The target is a peptidyl-prolyl cis-trans isomerase from Rhodococcus: MLSRKNLLRSVPLALAAVTALTLTGCGSDSASDESTPDASLSAGDLNVQFNGDEPPTLTLPADKPDLAETKITVVAKGDGATVGPNDQVTLEYQGTSWDTGEIFDQSYGRAPATFAPSQVIPGFAQALVGQQVGSKVLAEIPPKDAYGPAGSGSELAGQTLVFLVDIKSVN

The starting nanobody, numbered sequentially along its chain, is: QVQLVESGGGLVRTGGSLRLSCAASGSTFRVLEAKWYRQAPGLQREWIATISRRGNAKYASSVEGRFTGSRENEETVYLYLNNLEPEDTAVYYCEVKFPLYRYSYWGQGTQVTVSS

Backbone model:
């Protein structure tokens, strides 16, 4: 469990605040040059930080939204091939329940996952189809697009799920 | 390809015990939720146990108190069959739901035969 000490080395990359200032000072806009490995998003109390091959960090607002539909936010846009519904997509993901605040599953610390969007829950498929390889995506998924309404036979039924997805390759 | 493998079935005497296992074969899959079913000759398939993501189990009344479901790790689920009776003779199946997948997967079954 002390592998978290390697994350403490990631804290010295907070020296990247200096790097970020350097990029701004150069006048170069790397945001126009496609994705970055350490993409982030802050929207009120919701905070997302992708950390390359290390697990992303996610802070969720205490107030769960009443989502009528799956909400997809592209945190960083990739420049690779576009994912189709039957392509074999290789990706990293982290799934968090908004209802419990708990990470219920992730690929980080194991191997990347590979499957077709047509094989997975509808809300997750929406985070993939039409995205380019290299994209980093936030998906907020209501029960109807995840494991179904409360009482429908899954432990995760009735829960709103949040996925962070890093699309690595197709085919 | 994900493959489910049930094992641990066999022939036992009345009052005996068996341990069934259900494991996914595949490089990255973990079991999100597992259910155990059985089917005796000439009968419909019967749900007997559900083992949740966190390892909690629920049982059908026909087996409660005699059967115990548990998880060893993220990839393996067990069903301990105790105080077996001839009426427990059946093919036992595991149904597994993997993370993200919209459909469940089924194993081919393992035969349990209880002799008097």
């Amino acid at each position: 469990m002390l592998s978290r000490k390697n994350l403490l080395r990631s804290v010295p990359l907070a020296l990247a605040a200096v790097t970020a200032l350097t990029l701004t000072g150069c006048g170069s806009d790397s945001a126009s040059d496609e994705s970055t490995p350490d993409a982030s998003l802050s929207a009120g109390d919701l905070n997302v930080q992708f950390n390359g091959d290390e697990p992303p960090t996610l802070t969720l607002p205490a107030d769960k939204p009443d989502l009528a539909e799956t909400k997809i936010t592209v945190v960083a846009k990739g420049d690779g091939a576009t994912v189709g519904p039957n392509d074999q997509v290789t990706l990293e993901y982290q799934g968090t329940s908004w209802d419990t605040g708990e990470i219920f599953d992730q690929s980080y610390g194991r191997a990347p996952a590979t499957f077709a969007p047509s094989q997975v829950i509808p809300g997750f498929a929406q985070a993939l189809v039409g995205q380019q390889v290299g994209s980093k995506v936030l998906a907020e998924i209501p029960p109807k697009d995840a494991y179904g309404p409360a009482g429908s036979g899954s432990e995760l039924a009735g829960q709103t799920l949040v996925f962070l997805v890093d699309i690595k390759s197709v085919n | 390809q994900v493959q489910l493998v049930e094992s641990g079935g066999g022939l036992v005497r009345t009052g005996g015990s068996l341990r069934l296992s259900c494991a996914a074969s595949g490089s990255t899959f973990r079991v999100l939720e597992a259910k155990w079913y059985r089917q005796a000759p000439g009968l419909q398939r019967e749900w007997i146990a559900t083992i949740s993501r966190r390892g909690n189990a629920k049982y059908a009344s026909s087996v409660e108190g005699r059967f115990t479901g548990s998880r060893e790790n993220e990839e393996t689920v067990y069903l301990y069959l105790n105080n077996l009776e001839p009426e427990d003779t059946a093919v036992y199946y595991c149904e597994v739901k993997f993370p993200l997948y919209r459909y469940s997967y089924w194993g081919q079954g393992t035969q349990v035969t209880v002799s008097s």

All structures and binding effects here are computed, and none has been tested in an experiment.

The nanobody mutant Arg30Gly + Tyr101Lys + Arg102Asn is predicted to bind worse than the starting design, our initial baseline. It gives up Arg30's salt bridge to target Asp105, along with side chains at 101 and 102 that rest against target Phe115, Gln119 and Val120. No reliable pose emerges, so what the replacements do is unknown.

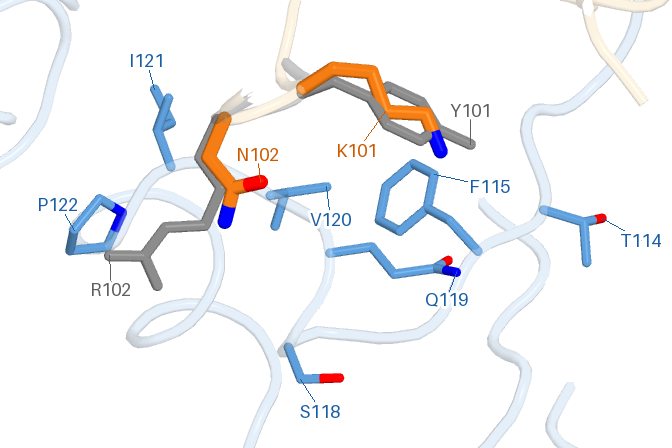
Arg102Asn and Tyr101Lys near target Phe115, Gln119 and Val120, with old side chains in gray, new ones in orange and target residues in blue. Throughout, dashed lines are the polar contacts of just the one model drawn; the description keeps to bonds found in a majority of the models.

Thr28Ser + Leu32Pro + Ser52Pro is predicted to weaken binding. Ser28 trades contact with target Ala111 for a backbone hydrogen bond to Arg110, Pro32 loses leucine's packing against target Tyr147 and Leu156, and Pro52 makes no lasting contact. Lost hydrophobic packing, or prolines constraining two loops, may outweigh the contacts gained in the binder's CDR3 loop.

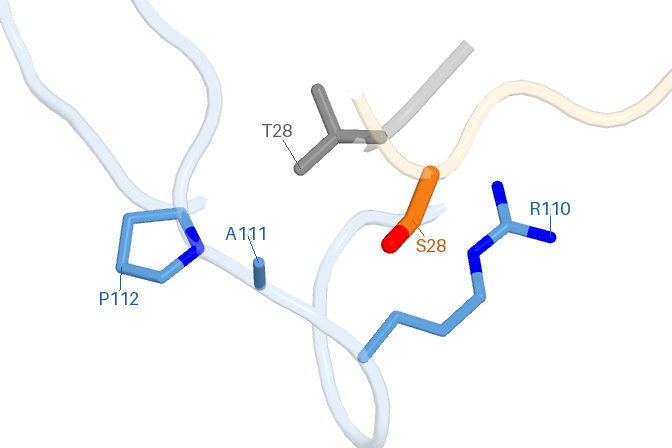
Thr28Ser beside target Arg110, Ala111 and Pro112.

Leu32Val + Arg53Asn is predicted to destabilize the complex. Both side chains get shorter: Val32 only grazes the target, and neutral Asn53 cannot replace arginine's salt bridges to target Glu102 and Glu155. Either loss could account for the result.

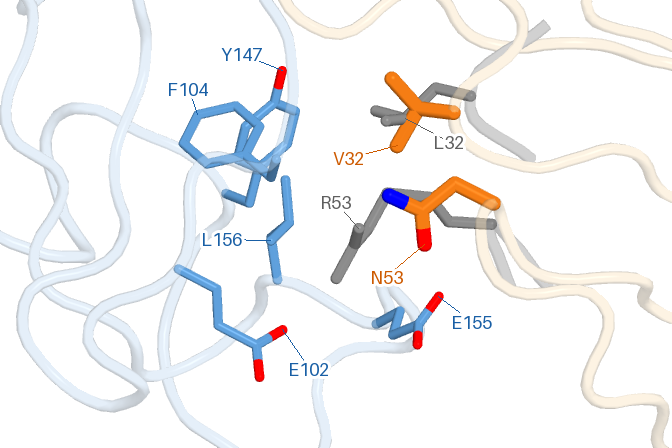
Arg53Asn and Leu32Val with target Glu102, Tyr147, Glu155 and Leu156.

Thr28Ser + Arg54Tyr + Pro99Tyr is predicted to strengthen binding greatly and becomes the baseline. Where Pro99 lay against target Asp105, Tyr99 also reaches target Phe104, a plausible partner for an aromatic ring. Tyr54 replaces a salt bridge to target Glu102 with a hydrogen bond, and Ser28 lets go of target Ala111. The added packing is an appealing explanation, but the three substitutions share the credit.

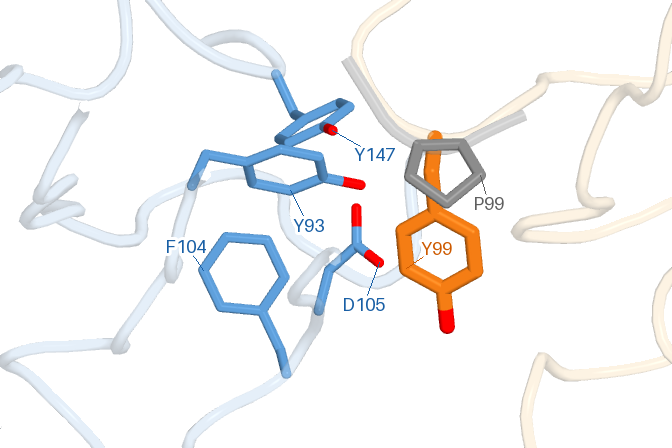
Pro99Tyr among target Tyr93, Phe104, Asp105 and Tyr147.

With Arg53His + Tyr54Trp + Arg102Leu, the nanobody is predicted to bind worse. Target Glu102 loses both its salt bridge from Arg53 and its hydrogen bond from Tyr54. The binder's Leu102 keeps a backbone hydrogen bond to target Gln119 but lacks arginine's packing along Gln119, Val120 and Ile121, which suggests that side-chain length matters there.

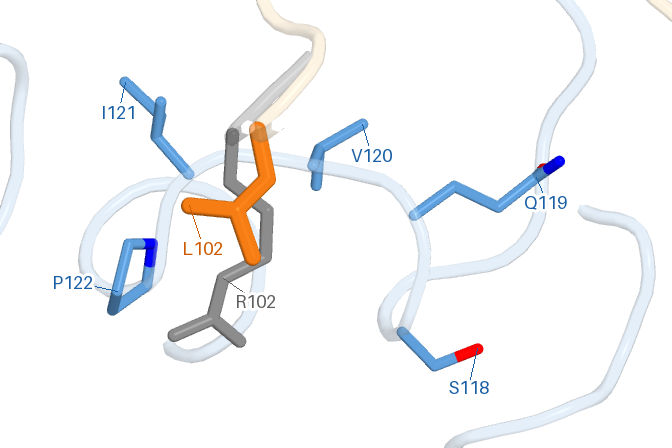
Arg102Leu alongside target Gln119, Val120 and Ile121.

Arg30Trp + Leu100Tyr is predicted to weaken binding sharply, and the model cannot place the nanobody with confidence. In the baseline, Leu100 sits in an aromatic pocket formed by target Tyr93, Phe115, Phe124 and Phe163. Tyrosine may be too bulky for it, though removing Arg30's salt bridge to target Asp105 could also contribute.

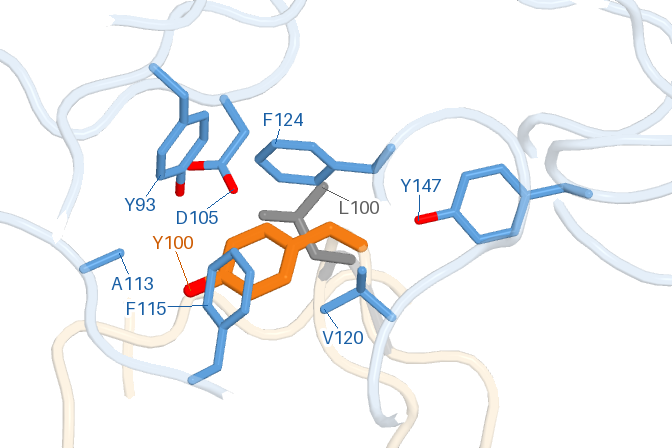
Leu100Tyr with target Tyr93, Phe115, Val120 and Phe124.

Leu32Ile + Tyr99Gln is predicted to destabilize the complex severely. Gln99 still meets target Phe104 and Asp105 and adds a hydrogen bond to Tyr147, but Ile32 loses hold of target Tyr147 and Leu156. The salt bridge from Arg53 to target Glu102 disappears too. Like valine, isoleucine branches close to the backbone, a shape that may suit position 32 poorly.

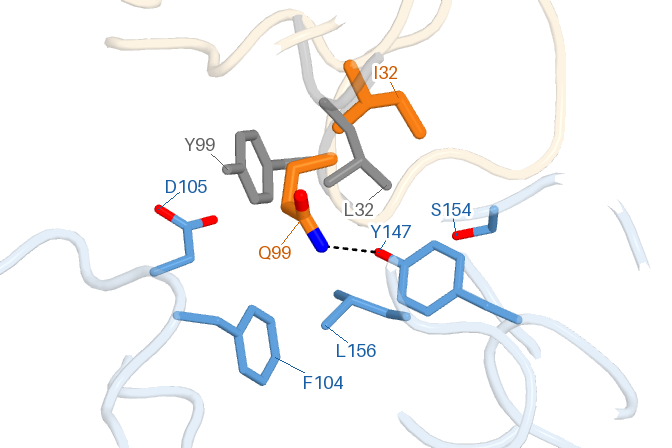
Tyr99Gln and Leu32Ile near target Phe104, Asp105, Tyr147 and Leu156.

The mutant Tyr54Arg + Leu100Phe + Tyr101Pro is predicted to bind far worse. With no dependable pose, any explanation is tentative. Phenylalanine may crowd the pocket that leucine fills, while proline next door could distort the backbone that hydrogen-bonds to target Ile121 and Tyr147.

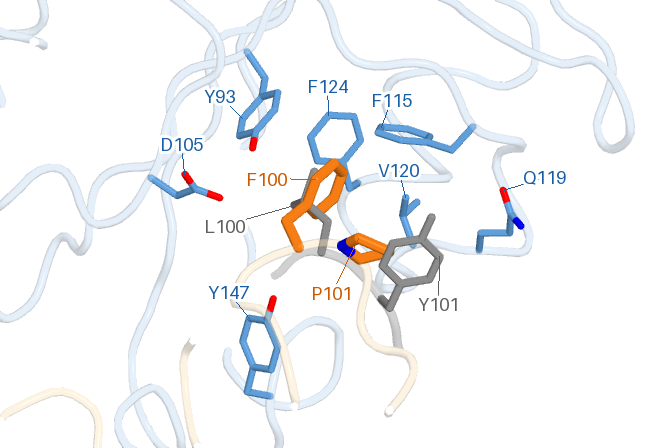
Leu100Phe and Tyr101Pro with target Tyr93, Phe115, Gln119 and Phe124.

Ser52Tyr + Arg53Leu + Tyr99Arg is predicted to weaken binding. Tyr52 settles against target Glu155, and Arg99 forms a salt bridge with target Asp105. However, binder positions 53 and 54 both lose their links to target Glu102, and the new contacts apparently do not compensate.

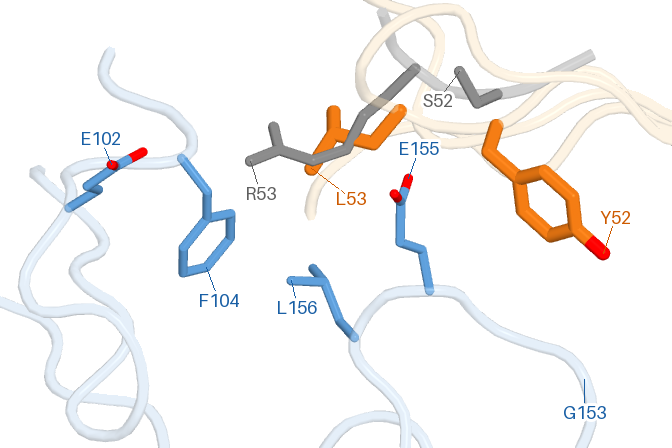
Arg53Leu and Ser52Tyr beside target Glu102, Phe104, Glu155 and Leu156.

Arg102Lys + Tyr103Asp is predicted to stabilize the complex, and both substitutions join the baseline. Lysine, long and flexible like arginine, preserves the contacts along target Gln119, Val120 and Ile121 and adds a hydrogen bond to the backbone of target Ser118. That bond may explain the gain. Neither residue at binder position 103 makes a persistent contact, although an indirect effect remains possible.

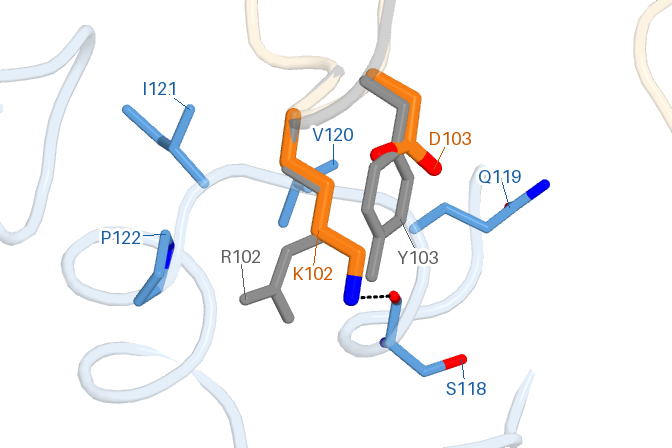
Arg102Lys and Tyr103Asp with the target stretch from Ser118 to Pro122.

With Tyr99Glu + Leu100Pro + Tyr101Val, binding is predicted to weaken greatly. Pro100 still occupies the aromatic pocket and Val101 touches target Phe115, but Glu99 brings a negative charge close to target Asp105. Repulsion may contribute to the wider disruption, in which Leu32 loses its packing and Arg53 its salt bridge to target Glu102.

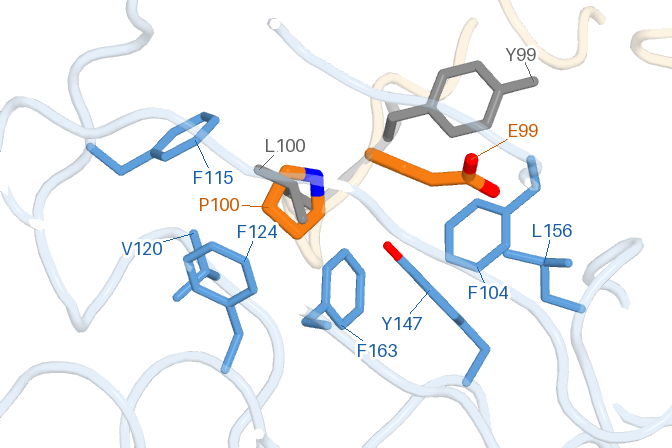
Leu100Pro and Tyr99Glu among target Phe104, Phe115, Phe124, Tyr147 and Phe163.

Arg30Gly + Leu32Pro + Tyr99Ile is predicted to bind much worse. Gly30 and Pro32 disengage, giving up the salt bridge to target Asp105 and the packing against Tyr147 and Leu156. Ile99 retains contact with target Asp105 but not Phe104. The binder's Phe29 finds new partners while Arg53 and Tyr54 release target Glu102, suggesting a shifted fit.

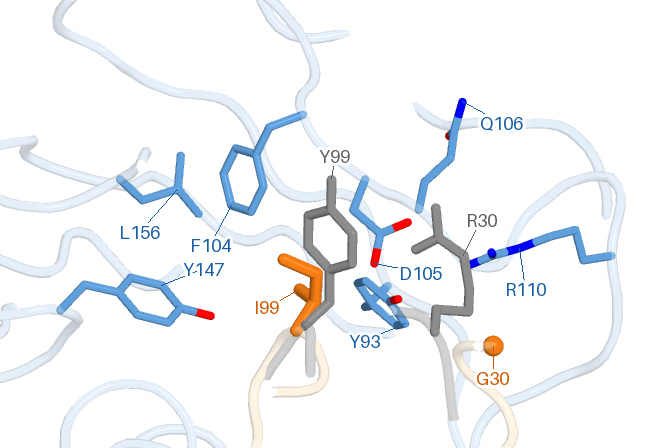
Tyr99Ile and Arg30Gly near target Phe104, Asp105 and Arg110.

Ser52Asn + Phe98Leu is predicted to leave binding about the same, so the baseline stays. Asn52 makes fuller contact with target Glu155, which also gains a salt bridge from Arg53, but neither brings an evident benefit. Leu98, like the phenylalanine it replaces, only brushes target Tyr147.

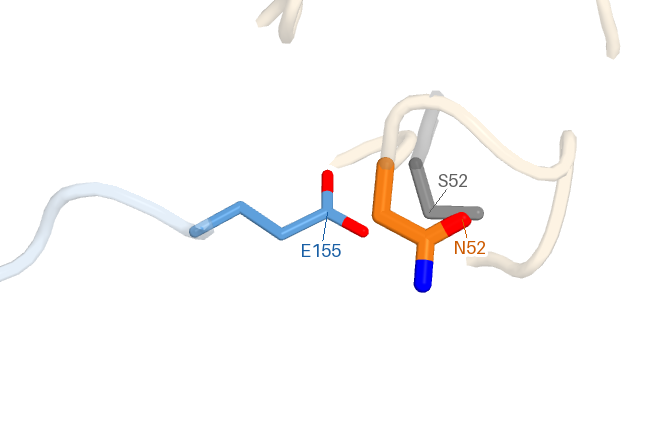
Ser52Asn next to target Glu155.

Glu33Ser + Tyr99Arg + Leu100Glu is predicted to destabilize the complex greatly, and no trustworthy pose results. Removing Glu33 might relieve repulsion from target Glu155. Glu100, however, would have to bury a charge in the aromatic pocket, which is probably far more costly.

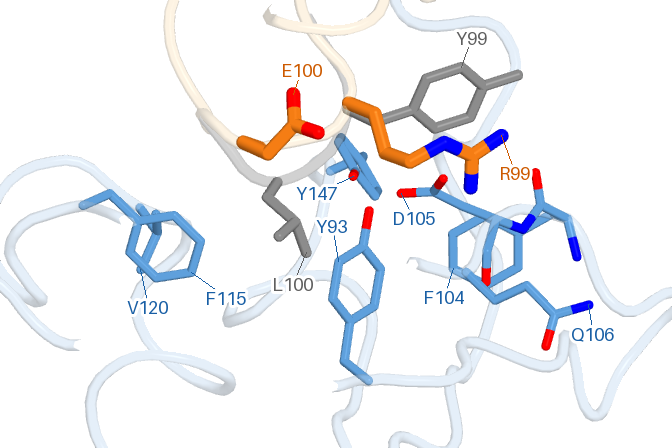
Leu100Glu and Tyr99Arg laid onto the baseline's pose, with target Tyr93, Phe104, Asp105 and Phe115.

The mutant Ser52Asp + Tyr99Trp + Leu100Gln is predicted to bind worse. Neutral Gln100 keeps leucine's pocket contacts and adds a hydrogen bond to target Asp105, while Trp99 reaches target Leu156 as Leu32 loses it. Burying a polar amide may carry a penalty, as may placing Asp52 near the negatively charged target Glu155.

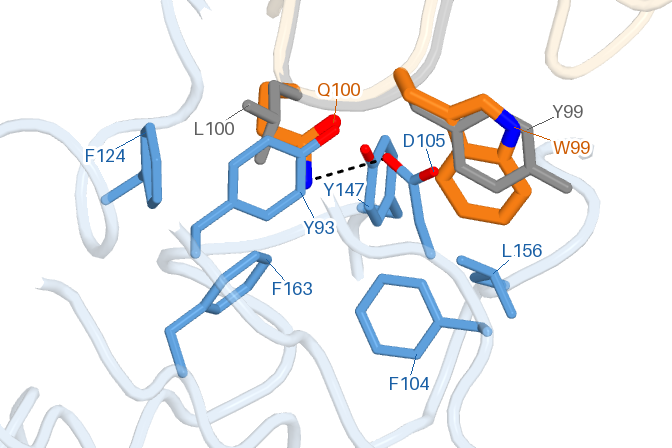
Leu100Gln and Tyr99Trp with target Tyr93, Phe104, Asp105, Phe124 and Leu156.

Phe29Val + Ser52Asn + Phe98Leu is predicted to strengthen binding, and all three are kept. The latter two made little difference as a pair, so the gain points to Phe29Val, at least in their company. Neither Phe29 nor Val29 holds a contact with the target, but Ser27 now hydrogen-bonds to the backbone of target Thr114, and Ser28 lies against target Ala113 and Phe115. The smaller side chain may let the CDR1 loop settle closer, even as Tyr99 loses contact with target Phe104.

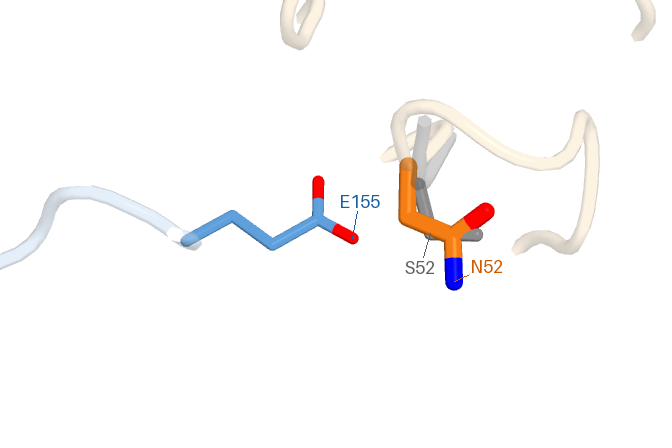
Ser52Asn shown with target Glu155.

The best design overall carries Thr28Ser + Phe29Val + Ser52Asn + Arg54Tyr + Phe98Leu + Pro99Tyr + Arg102Lys + Tyr103Asp and is predicted to bind far better than the starting nanobody: QVQLVESGGGLVRTGGSLRLSCAASGSSVRVLEAKWYRQAPGLQREWIATINRYGNAKYASSVEGRFTGSRENEETVYLYLNNLEPEDTAVYYCEVKLYLYKDSYWGQGTQVTVSS

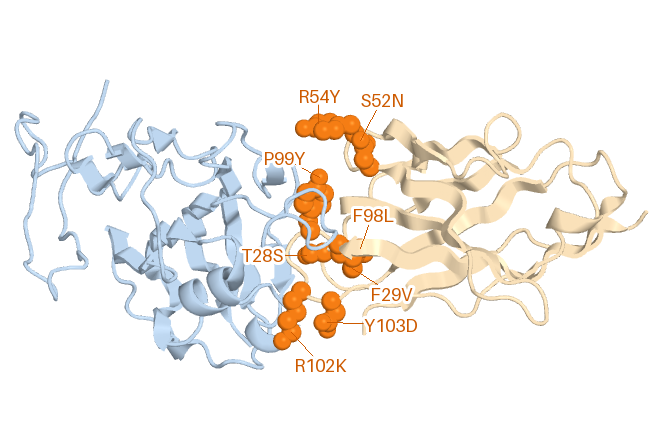
The final complex, with the target in pale blue, the binder in pale orange and side chains that differ from the start as orange spheres.

For this target, the predictions favor a CDR3 that places leucine at 100 in the aromatic pocket, with backbone hydrogen bonds to target Ile121 and Tyr147. Around it, they favor tyrosine at 99 against target Asp105 and a long side chain such as lysine at 102 along target Ser118 to Ile121. In CDR2, Arg53 and Tyr54 offer positive charge and a hydrogen bond to the acidic patch formed by target Glu102 and Glu155. In CDR1, Arg30 pairs with target Asp105 and Leu32 covers target Tyr147 and Leu156, while valine at 29 appears to help its neighbors engage.

The predictions disfavor designs with aromatic, polar or proline replacements for Leu100, proline or beta-branched residues at 32, no arginine at 30 or 53, or new acidic side chains beside target Asp105 or Glu155. Because those substitutions were always tried alongside others, their individual costs remain inferences.